The starting design is a 69-residue minibinder that lays its first and third helices against a bacterial GTP-dependent dephospho-CoA kinase. All structures and binding effects here are a model's predictions, not measurements.

Target sequence: MRKGEIDREGRLTLPDNLRPQLQQPMGLVLHGDMIEKSIEKNKQNFLITVGDVATKTLLDNGITPTLAIIDNKVERKPYTGLKKYRAQLAKSKKVTSGPGYISREAMQALKVRPFKGVIEVNGEEDLLALPAIAYAPLGSVVYYGQPPIAAWACGPILEGLVEIAVTDESKKNAQELLEQFL

Starting binder: SAAGDLPLVNATFYAYQQAGSDNERARRRARRTLERILRELRRRIRAGTATSMDKAVKHTVERALDYLD

Predicted structure:
């Protein structure tokens, strides 16, 4: 990806100086029994998953996400953990997006209504949490995977499942972050 | 008045992990930290100095406290 270059095709490129902020969790980082508690509490809401592990986590708990954003990779390697759910995920909208940018076609896919289905990403899907929050209906809950952060001021952040509610405030925050993309 | 933080950002991320932990002791520690964060965010809102991130964080903190009840 060419650093600092504005993409005339309408891509939103993540600036290097914003990357540290986006690596930090945007909501509660759930572990163990708290994952099941969160899913049970929120099961009547529109649920959005970003990433294969988040999607598998909800499906393993018997909950089909309203919208799943997947790329069939974990840590840039093929991921087969969704294989047993293939029938549930088969009808997907395929887009190219990332790494390091959000494509016009990914943005457009997240504007489609009704806000549901499966978006399959060729590239990296992690940045799509931002437009997912920005475009989701109020009252939705977004789940995505938090990678570990080893060296942090108050101790490490362990790998976990992030939960974030879609409110007027979180939508505005996501929009403001997107406006900082190049 | 000053948020004498630990910058509020760091306290927030610490509390986010602790409130979501499957360790009961960690969750009890998180409650008090979350309550302090919530008081500061309310102060910022009353003072008109809260950012959009502050307001989103306030909502997340309120949800976390609800989980801990």
């Amino acid at each position: 990806m060419r650093k600092g270059e504005i993409d005339r095709e309408g891509r939103l490129t993540l600036p290097d100086n914003l990357r540290p902020q986006l690596q930090q969790p945007m909501g509660l980082v759930l572990h163990g029994d708290m994952i099941e508690k969160s899913i049970e509490k929120n099961k009547q809401n529109f649920l959005i998953t970003v990433g294969d592990v988040a999607t598998k986590t909800l499906l393993d708990n018997g909950i089909t996400p309203t919208l799943a954003i997947i790329d069939n990779k974990v840590e840039r390697k093929p991921y087969t953990g969704l294989k047993k759910y293939r029938a549930q995920l088969a009808k997907s909208k395929k887009v190219t997006s990332g790494p390091g940018y959000i494509s016009r076609e990914a943005m457009q896919a997240l504007k489609v209504r009704p806000f549901k289905g499966v978006i399959e990403v060729n590239g990296e899907e992690d940045l799509l949490a931002l437009p997912a929050i920005a475009y989701a209906p109020l009252g939705s809950v977004v789940y995505y995977g938090q990678p570990p952060i080893a060296a942090w001021a108050c101790g490490p952040i362990l790998e976990g499942l992030v939960e974030i509610a879609v409110t007027d405030e979180s939508k505005k925050n996501a929009q403001e972050l997107l406006e900082q993309f190049l | 008045s000053a948020a004498g933080d630990l910058p509020l950002v760091n306290a927030t991320f610490y509390a986010y992990q602790q409130a979501g932990s499957d360790n009961e002791r960690a969750r009890r520690r998180a409650r008090r930290t979350l309550e302090r964060i919530l008081r500061e965010l309310r102060r910022r809102i009353r003072a008109g100095t809260a950012t959009s991130m502050d307001k989103a964080v306030k909502h997340t903190v309120e949800r976390a406290l609800d989980y801990l009840d």

On helix 1, the binder's Phe13 rests against the target's Pro25 and Trp152, Tyr16 lies along Leu28, and Gln17 hydrogen-bonds to the backbone of Pro156 and Leu158. Helix 3 runs from the target's Glu176 past Leu28 to Glu163, which meets binder residues Arg63 and Tyr67. Below, replaced residues are the binder's, and their partners are the target's.

Versus the starting design, the mutant with Asn10Gln, Ser52Thr and Thr60Ala is predicted to bind better. Gln10 still touches Trp152, and the smaller Ala60 still covers Gly27 and Leu28. Thr52, with its extra methyl, reaches Leu177 and keeps the hydrogen bond to Glu176, though not the one to Asn173. The binder shifts, bringing its Phe13 against Gln146 and Ile149. No replacement can be credited alone, and all three carry forward as the current lead.

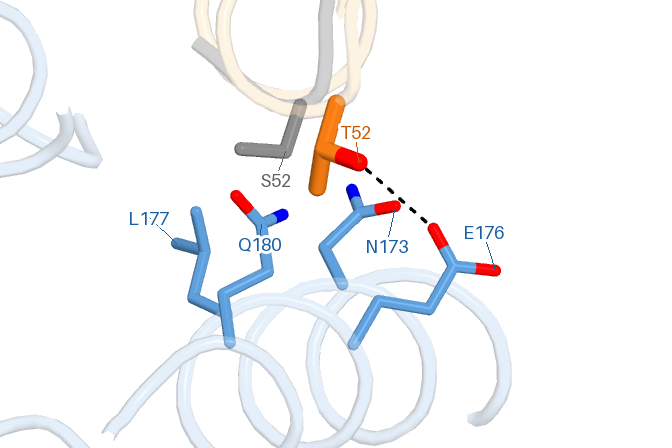
Ser52Thr near Asn173, Glu176 and Leu177, with the old side chain gray (overlaid on the new pose), the new one orange and the target's residues blue. Here and below, any dashes link polar atoms that lie close in one sampled model; the text goes by what most predictions agree on, which may be fewer bonds.

The Phe13Tyr, Ala60Leu and Tyr67Gly mutant looks like a large step backward in the model, which cannot place it reliably. Glycine removes the ring that lay against Leu28 and Met34 and hydrogen-bonded to Ser38 and Glu163, one plausible cause among several.

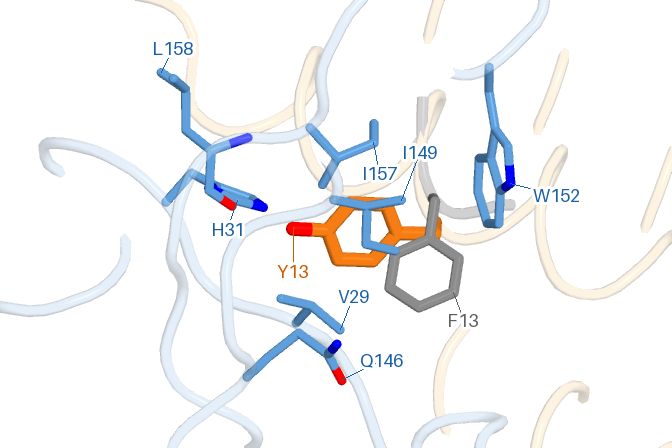
Phe13Tyr overlaid on the earlier pose, near Gln146, Ile149 and Trp152.

Tyr16Arg in helix 1 is expected to lower affinity sharply. Arginine keeps Leu28 but loses Val29, and the binder moves. A flexible, charged chain probably suits this nonpolar stretch less well than a ring.

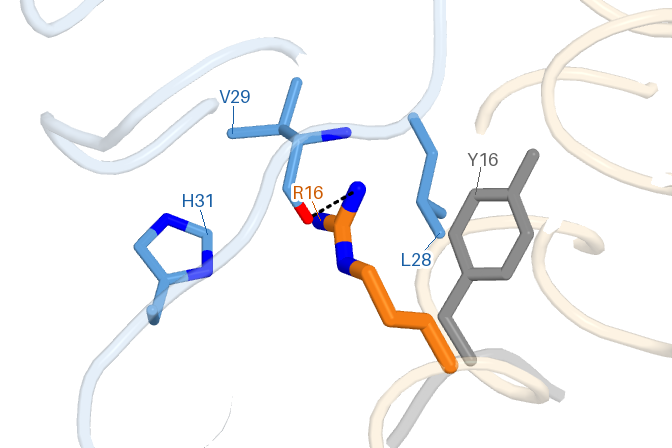
Tyr16Arg beside Leu28, Val29 and His31.

The prediction for Tyr16Phe is reduced affinity. Phenylalanine stays on Leu28, adds Pro25 and Gly27, and makes a backbone hydrogen bond with Val29, while binder Leu6 and Tyr14 lose contacts with Cys154. The local contacts do not explain why removing the hydroxyl hurts.

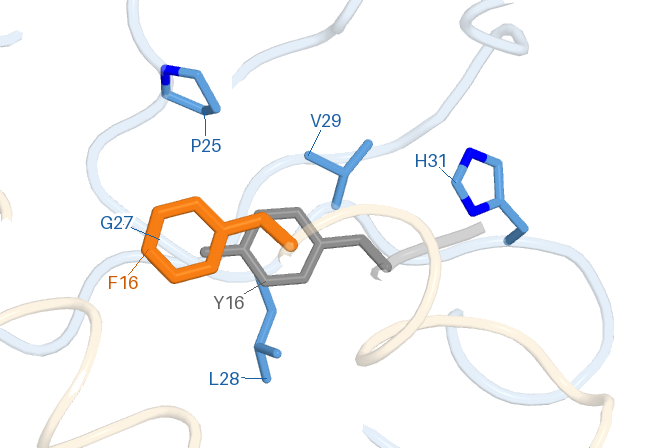
Tyr16Phe among Pro25, Gly27, Leu28 and Val29.

Versus the current lead, Gln17Arg with Ala64Val and Tyr67Glu is predicted to bind far worse. Arg17 lacks glutamine's hydrogen bonds to the loop backbone, while Val64 stays on Leu28. Glu67 forms a salt bridge with Lys41, but gives up the ring's packing and puts negative charge near Glu163.

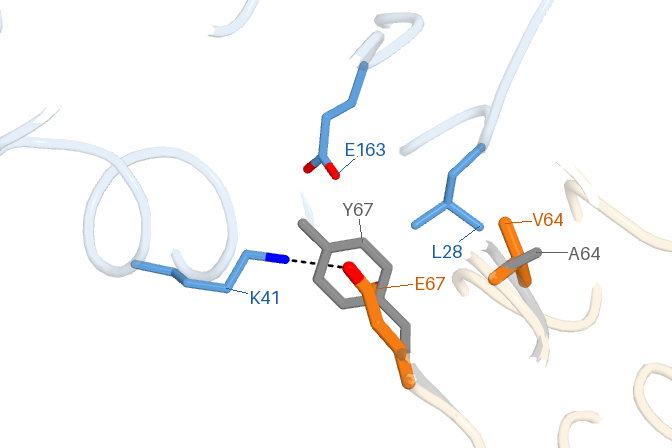
Tyr67Glu and Ala64Val near Leu28, Lys41 and Glu163.

Combining Gln10Val, Tyr14His and Ala56Tyr looks like a major setback in the model. Val10 keeps Trp152, and Tyr56 reaches Met26 and Leu177 in a shifted pose. Tyr14 had nestled against Trp152 and Ile157, hydrogen-bonding to the backbone of Cys154 and Gly155. The shorter histidine makes no lasting contact, which may account for part of the loss.

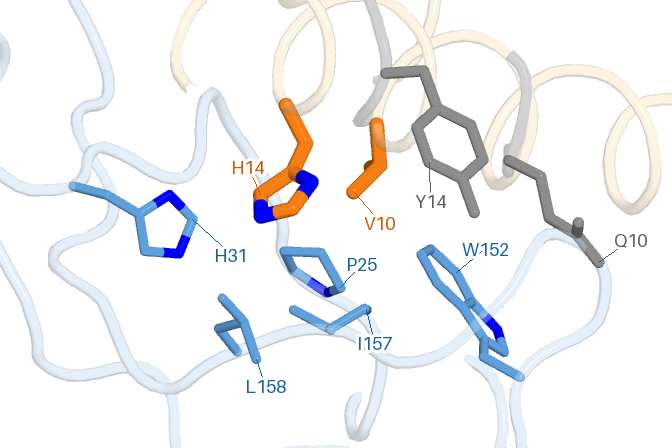
Tyr14His and Gln10Val near Trp152 and Ile157.

Ala60His in helix 3 is expected to weaken binding greatly. Histidine retains Gly27 and Leu28, adding Ile164 and a hydrogen bond to the Met26 backbone. However, the binder moves and its Phe13 leaves Gln146 and Ile149, suggesting that a ring here does not fit the original seating.

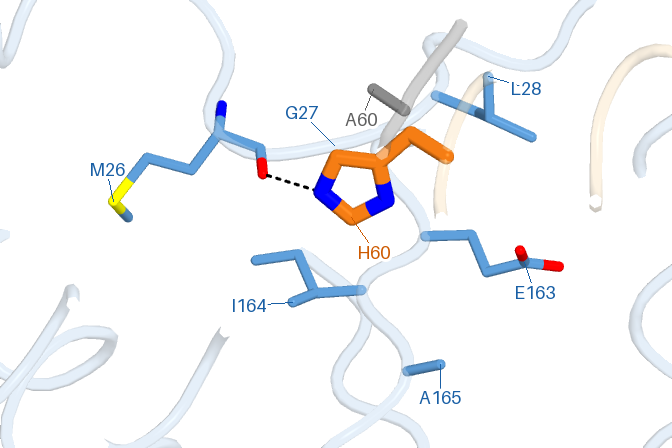
Ala60His beside Met26, Gly27, Leu28 and Ile164.

For Phe13Tyr alone, the forecast is lower affinity. The ring keeps Pro25, Trp152 and Ile157 but trades Gln146 and Ile149 for Val29. Its hydroxyl finds no hydrogen-bond partner and is probably unwelcome in this mostly nonpolar site.

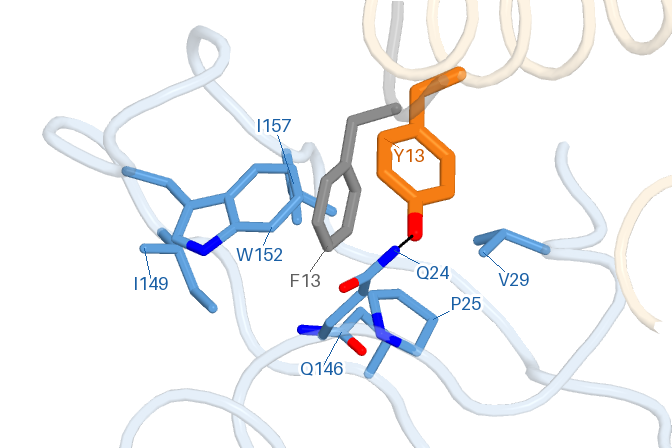
Phe13Tyr among Pro25, Val29, Ile149, Trp152 and Ile157.

Against the current lead, Thr52Ala with Met53Arg and Ala64Ile is predicted to bind much more weakly. No dependable binding arrangement emerges. Alanine cannot supply threonine's hydrogen bond to Glu176, arginine brings charge where methionine lay against Gln21, Gln24 and Met26, and isoleucine adds bulk by Leu28. Their effects cannot be separated.

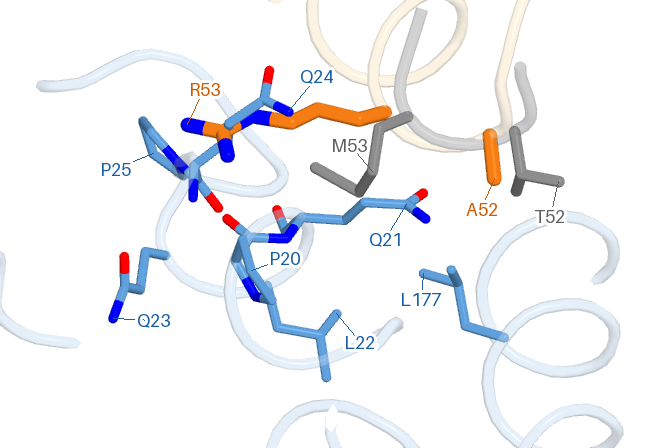
Met53Arg and Thr52Ala overlaid on the earlier pose, near Gln21, Gln24 and Leu177.

The Val9Arg, Gln17Pro and Met53Arg mutant looks like a steep decline in the model. Arg9 loses valine's hold on Gln24, and Arg53 only grazes the target as the binder shifts. Pro17 keeps Ile157 but cannot donate glutamine's hydrogen bonds, and proline also tends to disrupt helices.

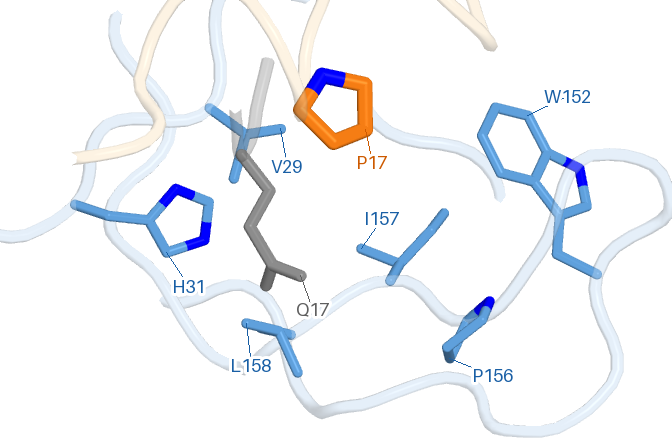
Gln17Pro near Pro156, Ile157 and Leu158.

Together, Gln10Val, Tyr16Phe and Ala64Leu are expected to cut affinity severely. Each keeps its predecessor's partners: Trp152 for Val10, Leu28 and Val29 for Phe16, and Leu28 for Leu64. The damage appears indirect, since the binder's Phe13 and Tyr14 both come off Trp152.

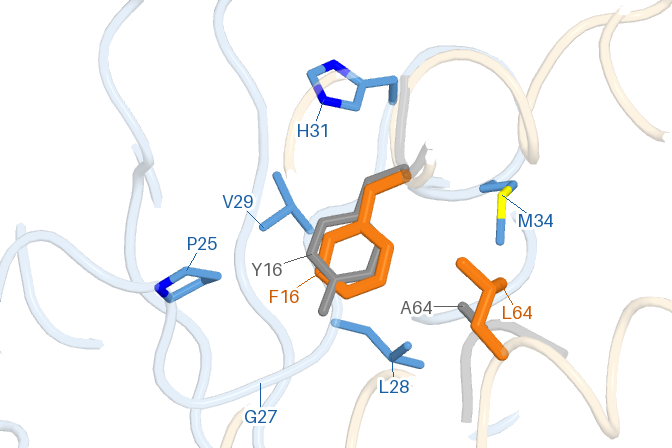
Tyr16Phe and Ala64Leu near Leu28, Val29 and Met34.

The prediction for Phe13Leu with Gln17Tyr and Ala64Gln is weaker binding. In a shifted pose, Leu13 touches only Gln23 and Ile149, and Tyr17 lies on the loop around Pro156 without hydrogen-bonding to it. Gln64 gains a hydrogen bond to the Val29 backbone, apparently too little to compensate.

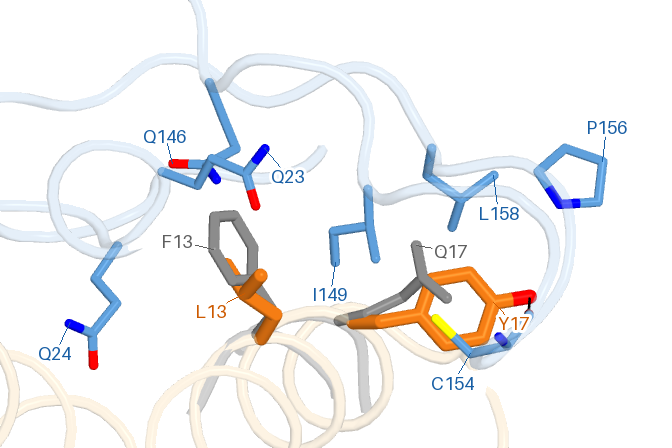
Phe13Leu and Gln17Tyr near Gln23, Ile149, Cys154 and Pro156.

Versus the current lead, Ala56Arg is predicted to bind far worse. Alanine only brushes Met26 and Asn173, yet with arginine the model finds no convincing placement. The gap may be too tight or too nonpolar for a long, charged side chain.

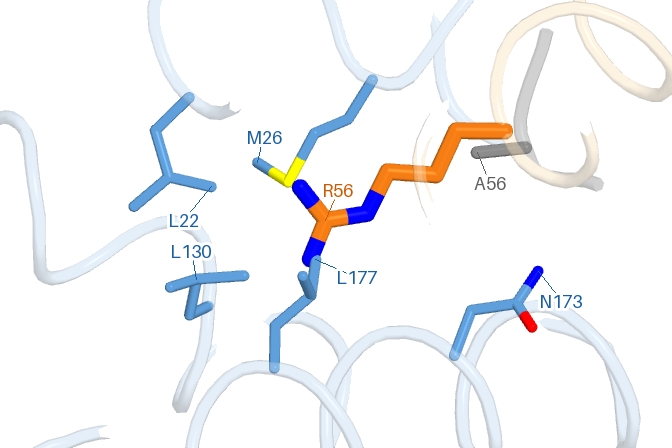
Ala56Arg overlaid on the earlier pose, near Met26, Asn173 and Leu177.

Thr52Tyr looks like a large step backward in the model. Tyrosine keeps Leu177 but loses Asn173 and the hydrogen bond to Glu176. The binder shifts and helix 1 loses several contacts, so the ring is probably too large.

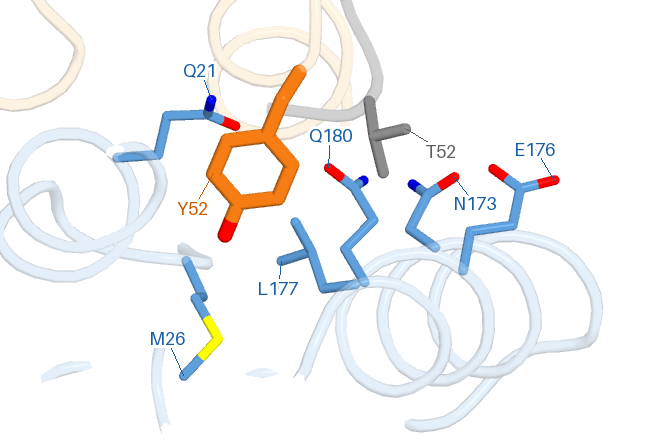
Thr52Tyr near Asn173, Glu176 and Leu177.

Tyr16Arg with Ala19Ser and Tyr67Gly is expected to lower affinity drastically. Arg16 leaves Leu28 and Val29 for Pro25 as the binder moves, and neither Ser19 nor Gly67 holds a contact. Ala19 only skimmed Met34, so the missing tyrosines are the likelier cause.

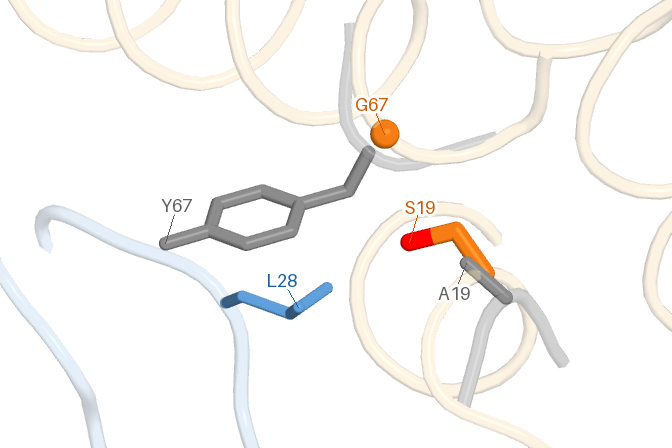
Tyr67Gly and Ala19Ser, with the target's Leu28.

For His59Leu, the forecast is higher affinity. Histidine hardly reached Glu169, whereas leucine settles against both Glu169 and Ser170, probably using the nonpolar parts of those polar residues. Binder Arg63 also gains contact with Leu28 and a hydrogen bond to Asn42. This mutant becomes the current lead.

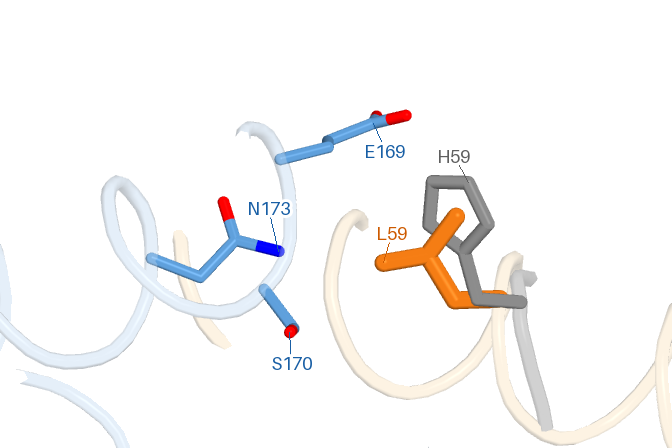
His59Leu beside Glu169, Ser170 and Asn173.

Versus the current lead, Lys55Arg is predicted to bind about equally well. Lysine only grazes Asn173 and Glu176, while arginine forms a salt bridge with Glu176. Such a pair may gain little if water competes for both charges, and Lys55 stays.

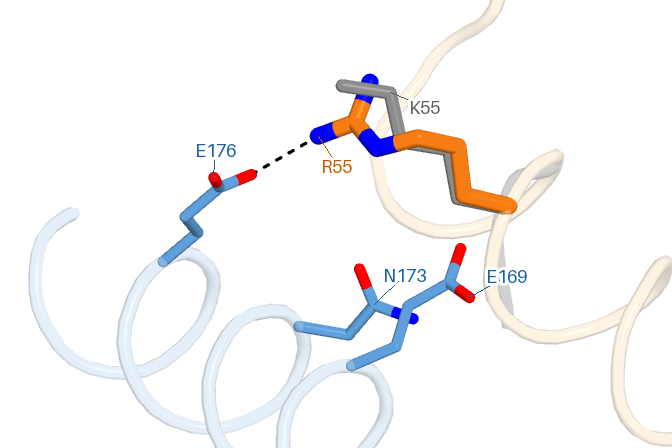
Lys55Arg near Glu169, Asn173 and Glu176.

Lys55Gln looks like a wash in the model. Glutamine just skims Asn173, so positive charge here seems dispensable. The current lead is unchanged.

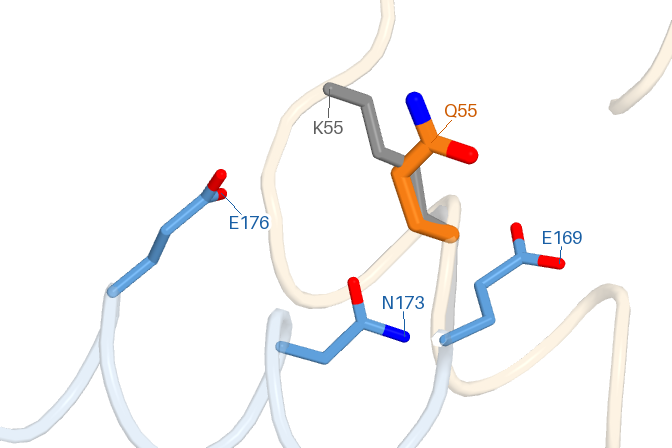
Lys55Gln near Glu169, Asn173 and Glu176.

The best design carries Asn10Gln, Ser52Thr, His59Leu and Thr60Ala. It is predicted to bind far better than the start, with a confidently modelled interface.

Final binder: SAAGDLPLVQATFYAYQQAGSDNERARRRARRTLERILRELRRRIRAGTATTMDKAVKLAVERALDYLD

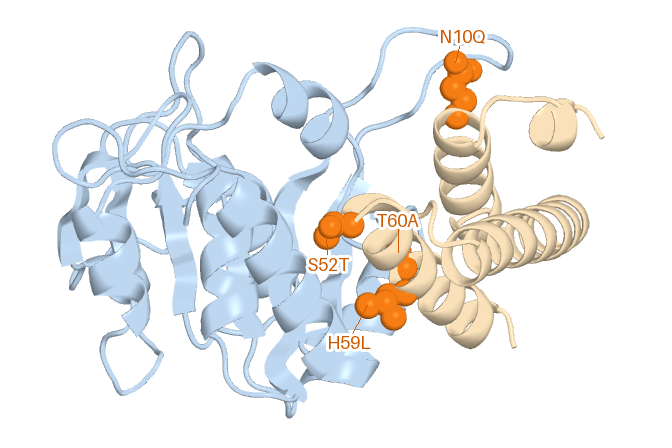
The final complex, with the target pale blue, the binder pale orange and the side chains that differ from the start as orange spheres.

On binder helix 1, the predictions favor Phe13 in the nonpolar site around the target's Trp152 and Ile149, and Tyr16 along Leu28 and Val29. Even swapping phenylalanine and tyrosine is predicted to weaken binding at either position. Tyr14 and Gln17 supply hydrogen bonds to the backbone of the target's Cys154 to Leu158 loop, though both were replaced only in combinations.

On helix 3, the predictions favor a small hydroxyl side chain at 52 facing the target's Glu176, leucine at 59 against Glu169 and Ser170, and alanine at 56 and 60. Arg63 and Tyr67 provide a salt bridge and a hydrogen bond to the target's Glu163, and Met53 packs against its Met26. Position 55 accepts lysine, arginine or glutamine. The changes to avoid are bulk at 52, 56 or 60, arginine at 16 and, on evidence from combined mutants only, enlarging Ala64 or removing the ring at 67.